User: The target is the putative HTH-type transcriptional regulator YobV from Bacillota: MKSNRLFEILMMLIHKRKMTSSALATHFEVSLRTIYRDIEALSIAGIPVYTTTGKNGGVHLMDNYVLDKSFIPDKEQSEVLLALKSLSTVPNIDETKVLNRLLALFDQKQNHRNLDWVEVDFSRWQSTDHEQELFNQLKQAILNKQVIQFDYINAMGEESMRTVDPLKLIFKFKDWYVHGYCKNKNDFRMFKLLRIKNYQTLPLKIEKEYMDVPVPYQNNYVDPNHMIHVELLFPKNVAHKVYEWFDSQYIFNENEQQLRVSGTLIKDDWFFSSLLAFGSDIVVEEPLYVKAELIRRHLKAAEDLGL

The starting minibinder is: GREELRARRAALIDALIKNARYFYGMVEYLVDEAEQTGDPRQALSDLELIVRTARFYLQKTRELLDQIDAVDRAS

Here is the predicted structure of the unmutated complex.
């Protein structure tokens, strides 16, 4: 039955998130056109699936890249509960264990007092019309394969104009980023949306076919040259920040007044800005070049303020 | 004839049972993921997908039940 195939496709996509259309066609012993019609039927039914073309194309179950709600409304909860209760009449299904677990997940949403222990704040995307407009423009530029241009503020506060082939929007480290090929750097870069100014979509199409694009959030390989050993000292009155920013296995009591961070960090694009956030509360013992850079930045700040 | 209608009815009931088993399995998987993730955004995403899957299941179940009713009226 076609409906059984639709449910099996959906189950497979829930587990795998992405599959090739060829793999689905082979598995079900149907044509590629039948698979595309099945995906269209799922999409019309409100299932967040889509297809892409090209060598790396396939069928995708869309993760929520744009979250426009913070809870499941009572009406939708009731629809799920109705669907599960209907299973009580089906042989060899014990829906009661799943039902009880789902009620516990929903109960946190239905009782606002019981849900005060956790909140997910996406309001910065809805805080201004400008921020919402930027996100929508980037989405359209990616979908339409258009080149973009903008002024970007680096971690040092320096502005530079960037010309980028935008490829993907990524949510990482509590912020949205656009991942793309930066023509200024001749390399793939992630740009924090909050640091983008004076954005334009150019009337130029992306002509380059990007194959085997590195995915920074899914590739756990770290170049050994980007790993550095540090020895840092902090007064205990900032211990709350130290435990927030460093792995606790690298944090030691140095003495009654100080914590030591001794371990290996990844020197990424956020490395210096993260250390600078401690202001005068950080002492860098190793490596010396990190110490020198922080000294340089503090001295420049004092000079610029008129010292 | 009547033999064809009985075969059709049996196939429709079998489809209902299979769809129910798929729906249950998908909900079980997504509930497990929502409980284990520790990420509230992932848990909300799993709950949203459960909602959409439940709507799809209810829609298809209604369609199959209507077809069974039509077979029963033709008998």
């Amino acid at each position: 039955m076609k409906s059984n195939r639709l449910f099996e496709i959906l189950m497979m996509l829930i587990h795998k998130r992405k599959m090739t259309s060829s793999a689905l066609a082979t598995h079900f012993e149907v044509s590629l056109r039948t698979i595309y019609r099945d995906i269209e039927a799922l999409s019309i039914a409100g299932i967040p699936v889509y297809t892409t073309t090209g060598k790396n194309g396939g069928v995708h179950l869309m993760d929520n890249y744009v979250l426009d709600k913070s809870f499941i409304p009572d009406k939708e909860q009731s629809e799920v509960l109705l669907a599960l209760k209907s299973l009580s009449t089906v042989p060899n299904i014990d829906e009661t264990k799943v039902l009880n677990r789902l009620l516990a997940l929903f109960d946190q949403k239905q009782n606002h007092r019981n849900l005060d222990w956790v909140e997910v704040d996406f309001s910065r995307w809805q805080s201004t019309d400008h921020e919402q407009e930027l996100f929508n423009q980037l989405k359209q530029a990616i979908l339409n394969k258009q080149v973009i241009q903008f002024d970007y503020i680096n971690a040092m506060g320096e502005e530079s104009m960037r010309t980028v082939d935008p490829l993907k929007l990524i949510f990482k480290f509590k912020d949205w980023y656009v991942h793309g090929y930066c023509k200024n750097k001749n390399d793939f870069r992630m740009f924090k949306l909050l640091r983008i100014k004076n954005y334009q979509t150019l009337p130029l199409k992306i002509e380059k076919e990007y194959m085997d694009v590195p995915v920074p959030y899914q590739n756990n390989y770290v170049d050994p040259n980007h790993m550095i050993h540090v020895e840092l000292l902090f007064p205990k009155n900032v211990a709350h920040k130290v435990y927030e920013w460093f792995d606790s296995q690298y944090i030691f009591n140095e003495n009654e007044q100080q914590l030591r961070v001794s371990g290996t960090l990844i020197k990424d694009d956020w490395f210096f800005s993260s250390l600078l956030a401690f202001g005068s509360d950080i002492v860098v013992e190793e490596p010396l070049y990190v110490k020198a850079e922080l000294i340089r930045r503090h001295l420049k700040a004092a000079e610029d303020l008129g010292l | 004839g009547r033999e064809e209608l009985r075969a059709r009815r049996a196939a429709l009931i079998d489809a209902l049972i299979k769809n129910a088993r798929y729906f249950y399995g998908m909900v079980e998987y997504l509930v497990d993921e929502a409980e284990q993730t520790g990420d509230p955004r992932q848990a909300l995403s799993d709950l949203e997908l459960i909602v959409r899957t439940a709507r799809f299941y209810l829609q298809k179940t209604r369609e199959l039940l209507d077809q069974i009713d039509a077979v029963d009226r033709a008998s």

All structures and binding outcomes here are predictions from modelling, not measurements.

The first design makes E33Q, T53I and L58Q. On the target, Glu33 forms a salt bridge with Arg17, Thr53 grazes Leu10, Ile14 and Ile47, and Leu58 rests on Ala83. Is this a predicted gain, loss or neutral for binding?

Expert: A predicted gain, so this becomes the parent. Gln33 gives up the salt bridge, Gln58 keeps the target's Ala83, and Ile53 settles against its Leu10. Isoleucine plausibly suits that nonpolar patch better than threonine, though no change is tested alone.

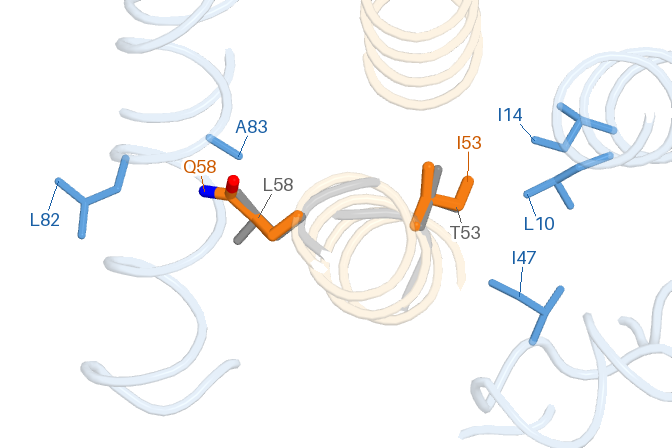
L58Q and T53I near the target's Leu10 and Ala83, with old side chains gray, new ones orange and target residues blue. The close-ups each come from a single predicted structure, whose polar contacts are dashed; a bond that most other predictions lack is treated as absent in the text.

User: Next come E3D, L30I and L49N. Glu3 has no steady contact, Leu30 touches the target's Ile14, and Leu49 lies against its Pro48 and Tyr65. Would replacing the parent with this design improve predicted binding?

Expert: No, it is a large predicted setback, with no reliable pose. Asparagine may be too polar for Leu49's site, and isoleucine's branching may fit poorly at position 30.

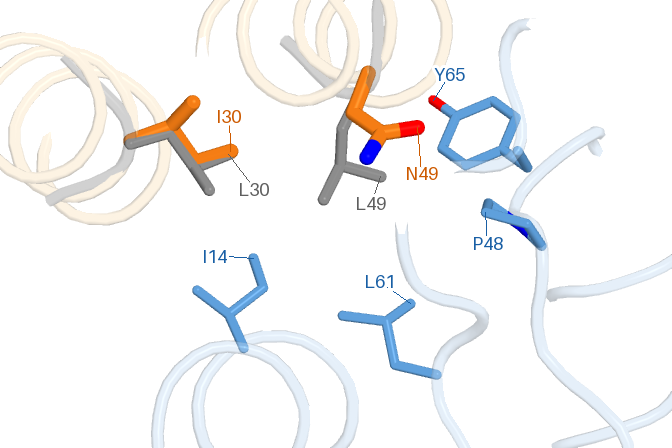
L49N and L30I overlaid on the parent's pose, beside the target's Ile14, Pro48 and Tyr65.

User: How would binding shift with R2Q, I13R and F56R? Arg2 and Ile13 lack steady contacts, while Phe56 nestles among the target's Leu6, Phe7, Leu42 and Ala45.

Expert: It is predicted to weaken greatly. Arg56 retains only the target's Phe7, and the binder's first helix loses contacts with the target's N-terminus. Putting a charge into a hydrophobic pocket is the likeliest cause.

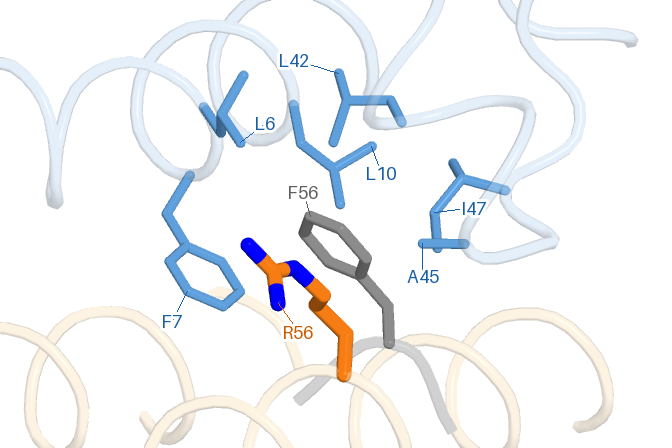
F56R among the target's Leu6, Phe7, Leu42 and Ala45.

User: What consequence do L12F, L47A and Q58L have? On the target, Leu12 touches Met1, Leu47 meets Ile72, Leu105 and Phe106, and Gln58 contacts Ala83.

Expert: Predicted binding becomes much weaker, and the model cannot place the binder with confidence. Q58L merely restores the starting residue, so suspicion falls on alanine leaving a cavity at position 47, or on the bulkier Phe12.

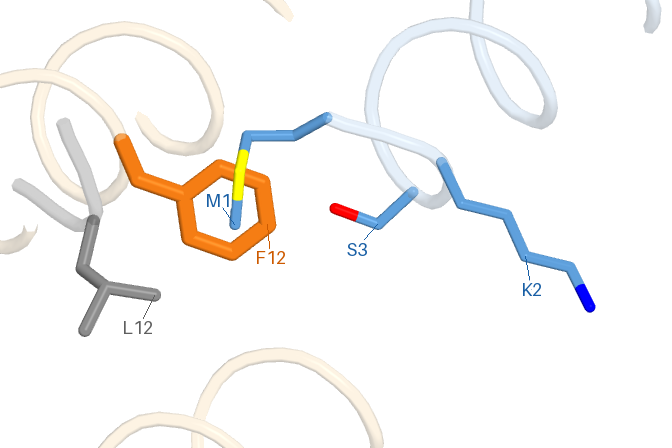
L12F overlaid on the parent's pose, near the target's Met1.

User: Does a design with N19L, Y22L and I53K show enhanced predicted affinity? Asn19 hydrogen-bonds to the target's Ser3 and Asn4, Tyr22 bonds to its Glu8 and leans on Phe7 and Met11, and Ile53 touches its Leu10.

Expert: No, predicted affinity is sharply diminished, and no dependable pose emerges. Leucine side chains cannot make those hydrogen bonds, and Lys53 would bring charge to a greasy surface. Any of these could contribute.

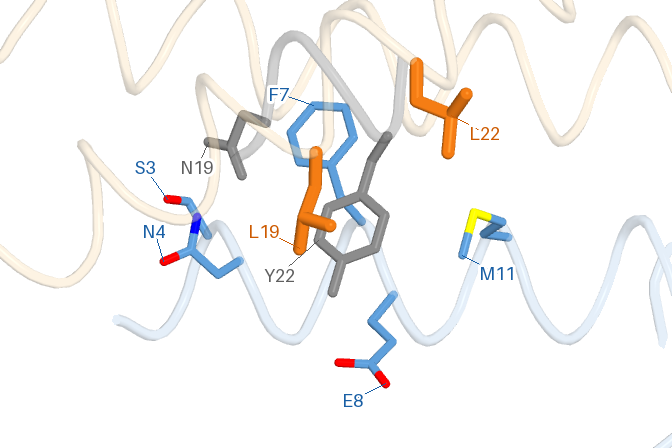
Y22L and N19L overlaid on the parent's pose, facing the target's Ser3, Asn4, Phe7 and Glu8.

User: Take R6H, R9I and K60A. Neither arginine has a steady contact, and Lys60 lies along the target's Ser3 and Phe7. Gain, loss or neutral?

Expert: A large predicted loss. Ala60 still touches the target's Phe7, but the pose shifts and the binder's Glu48 loses its salt bridge to the target's Lys69. The contacts at the changed positions do not explain so large a drop.

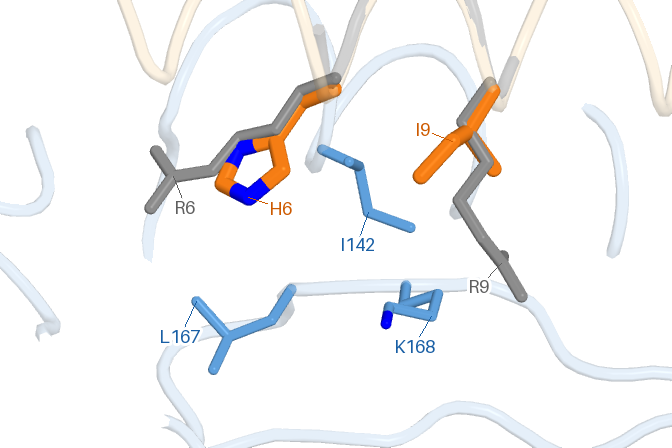
R6H and R9I, with the parent overlaid on the new pose, near the target's Ile142, Leu167 and Lys168.

User: Would adopting R6N, E35Q and R52A improve on the parent? Arg6 is free of the target, Glu35 forms a salt bridge with its Arg101, and Arg52 touches its Tyr65 and hydrogen-bonds to its Gly46 backbone.

Expert: No, this is a predicted setback. Gln35 holds the target's Arg101 through a hydrogen bond instead, and Ala52 only skims its Gly46 and Ile47. Losing the charge pair, the backbone bond or both probably accounts for it.

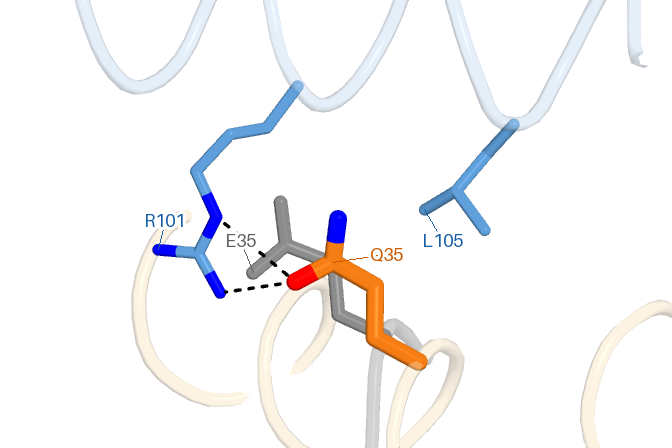
E35Q beside the target's Arg101 and Leu105.

User: How would binding respond to F23M, D32N and E48K? On the target, Phe23 covers Ala83, Leu84 and Leu87, and Asp32 pairs with Arg101. Glu48 touches the target's Tyr65 and Val66 and pairs with its Lys69, but also sits near its like-charged Glu76.

Expert: It would likely weaken a great deal. Met23 keeps the same neighbours, Asn32 hydrogen-bonds to the target's Arg101, and Lys48 turns to its Asp68. Other binder contacts with the target's Tyr65 and Lys69 disappear, suggesting that the charge reversal unsettles this loop, although the other changes may also cost.

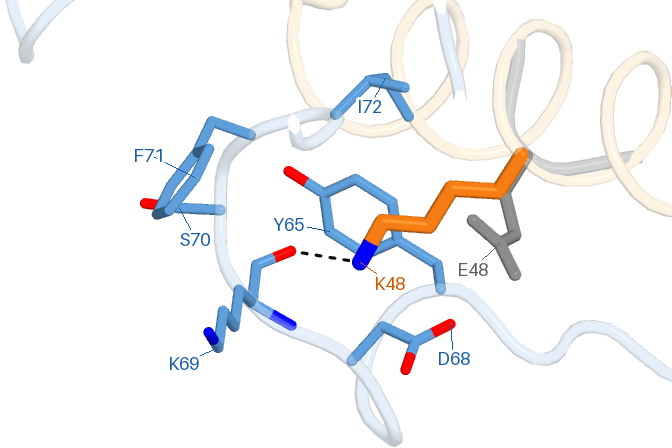
E48K beside the target's Tyr65, Asp68, Lys69 and Ile72.

User: What follows from A10I, E28T and E35K? Ala10 makes no lasting contact, Glu28 touches the target's Val98, and Glu35 pairs with its Arg101 alongside Leu105.

Expert: Binding becomes far weaker in the prediction, with no trustworthy pose. Lys35 would probably repel the target's Arg101, and both isoleucine and threonine favor helices less than the residues they replace.

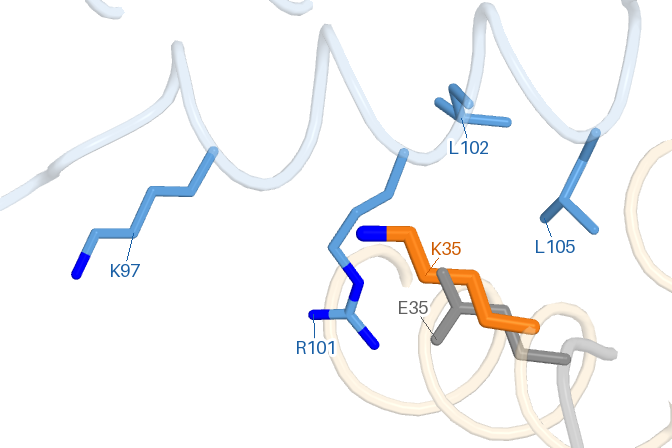
E35K overlaid on the parent's pose, near the target's Lys97, Arg101 and Leu105.

User: Do R6A, E48R and K60Q enhance predicted affinity? Arg6 has no steady partner, Glu48 pairs with the target's Lys69, and Lys60 touches its Ser3 and Phe7.

Expert: No, predicted affinity is diminished. Gln60 gains a hydrogen bond to the target's Ser3, but Arg48 moves onto its Leu67 and Ile72, abandoning the salt bridge. The binder's Leu44 also loses the target's Val66 and Lys69. Again, a positive charge seems to suit this loop poorly.

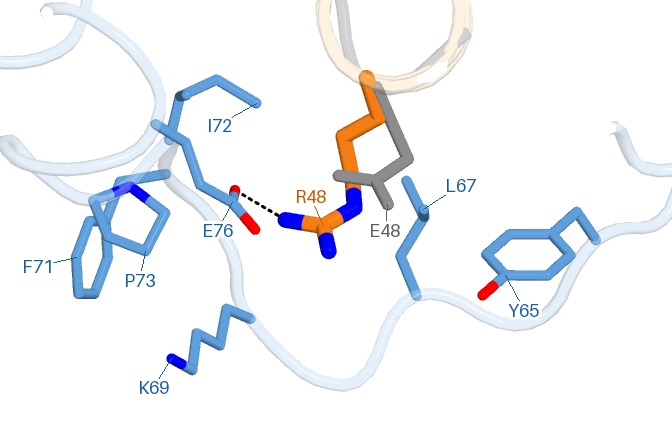
E48R near the target's Leu67, Lys69, Ile72 and Glu76.

User: How would you label R6I, S45L and F56Y: gain, loss or neutral? Arg6 has no steady contact, Ser45 hydrogen-bonds to the target's Asn64 backbone, and Phe56 fills the pocket by its Leu6, Phe7, Leu42 and Ala45.

Expert: Predicted neutral, so the parent stays. Tyr56 keeps the same pocket contacts, suggesting that another aromatic ring fits. Leu45 trades the hydrogen bond for packing against the target's Met62, Tyr65 and Leu67, perhaps an even exchange.

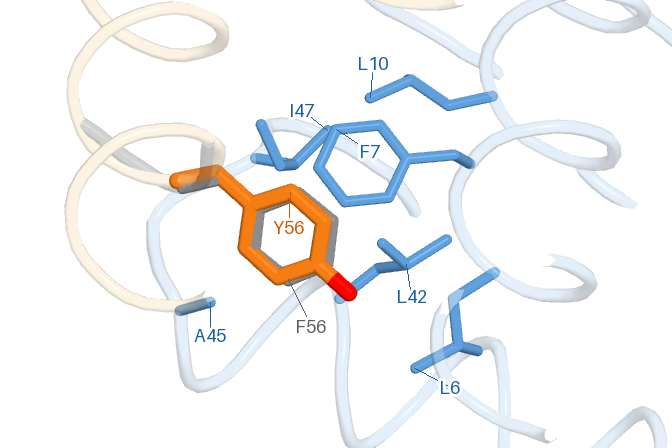
F56Y among the target's Leu6, Phe7, Leu42 and Ala45.

User: Would swapping in R6A, A43K and K60Q improve the binder? Arg6 and Ala43 have no steady contacts, and Lys60 touches the target's Ser3 and Phe7.

Expert: Yes, it is a predicted improvement and becomes the parent. Lys43 reaches the target's Leu105, presumably with its hydrocarbon stem, while Gln60 hydrogen-bonds to its Ser3. R6A and K60Q also accompanied E48R, so keeping Glu48, adding Lys43 or both likely separate these two outcomes.

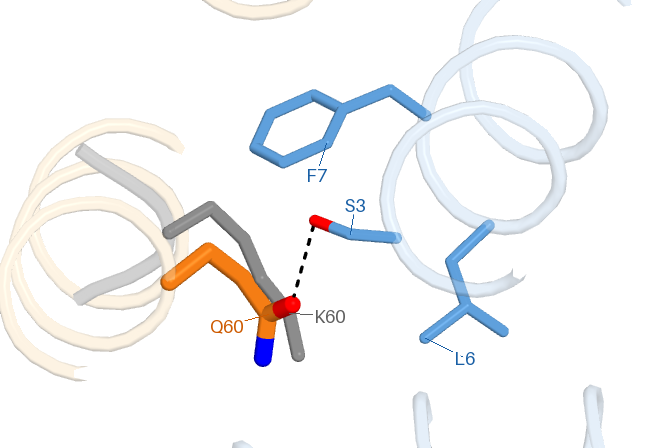
K60Q beside the target's Ser3, Leu6 and Phe7.

User: Which way would binding move with Y22H, V31D and E48D? On the target, Tyr22 bonds to Glu8 beside Phe7 and Met11, Val31 sits against Arg101, Leu102 and Leu105, and Glu48 pairs with Lys69.

Expert: It is expected to weaken severely, with no convincing pose. Asp31 would push a charge against leucines, while the shorter His22 and Asp48 may not reach their partners.

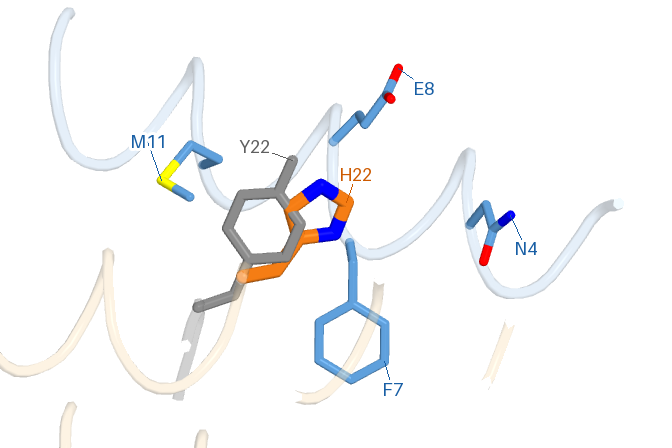
Y22H near the target's Phe7, Glu8 and Met11.

User: What effect do R9Q, L30N and E48P have? Arg9 grazes the target's Asn219, Leu30 rests on its Ile14, and Glu48 contacts its Tyr65, Val66 and Lys69.

Expert: Modelled binding becomes much weaker. Gln9, Asn30 and Pro48 only brush the target's Lys168, Ile14 and Ile72, respectively. Hydrophobic packing and the salt bridge are lost, and proline probably distorts the binder's second helix.

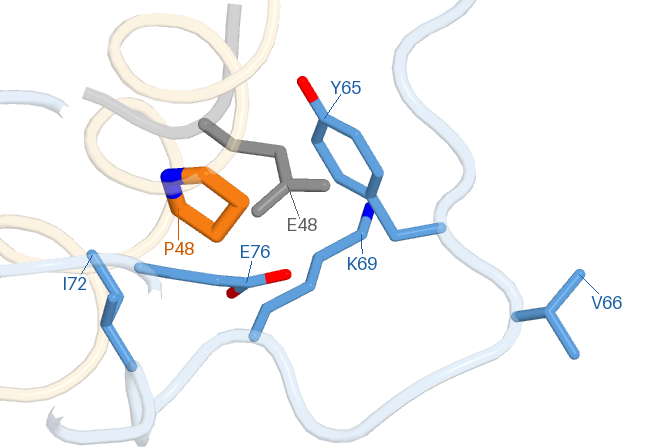
E48P near the target's Tyr65, Val66, Lys69 and Ile72.

User: Which design is best overall, and what does this target want?

Expert: The best carries E33Q, T53I and L58Q, followed by R6A, A43K and K60Q. Its interface is confidently modelled, and it is predicted to bind far better than the start: GREELAARRAALIDALIKNARYFYGMVEYLVDQAEQTGDPRQKLSDLELIVRIARFYQQQTRELLDQIDAVDRAS

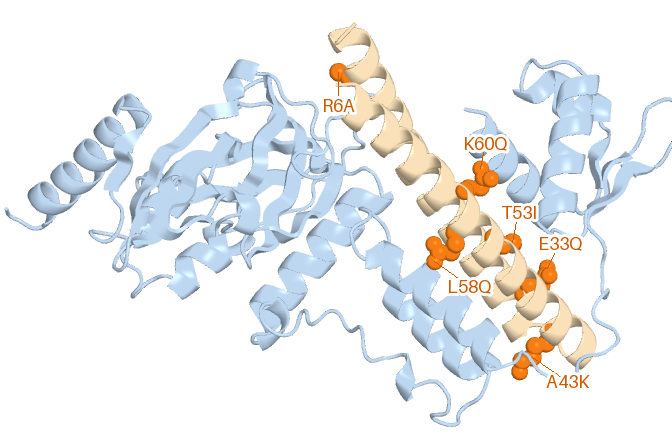
The final complex, with the target pale blue, the binder pale orange and the changed side chains as orange spheres.

The predictions favor a nonpolar face across both binder helices: Leu30 and Ile53 at the target's Ile14 and Leu10, Val31 and Leu47 around its Leu105, Phe23 at its Leu84 and Leu87, Leu49 at its Pro48, and an aromatic residue at position 56.

Around that face, they favor acidic Asp32 and Glu35 opposite the target's Arg101, and Glu48 opposite its Lys69. The binder's Asn19, Tyr22, Arg52 and Gln60 supply hydrogen bonds, and Lys43 extends the packing.

Because changes come in groups, each preference is an inference. Still, the predictions argue against shrinking the hydrophobic anchors or making them polar, reversing the charge at binder positions 35 or 48, and placing proline within a helix.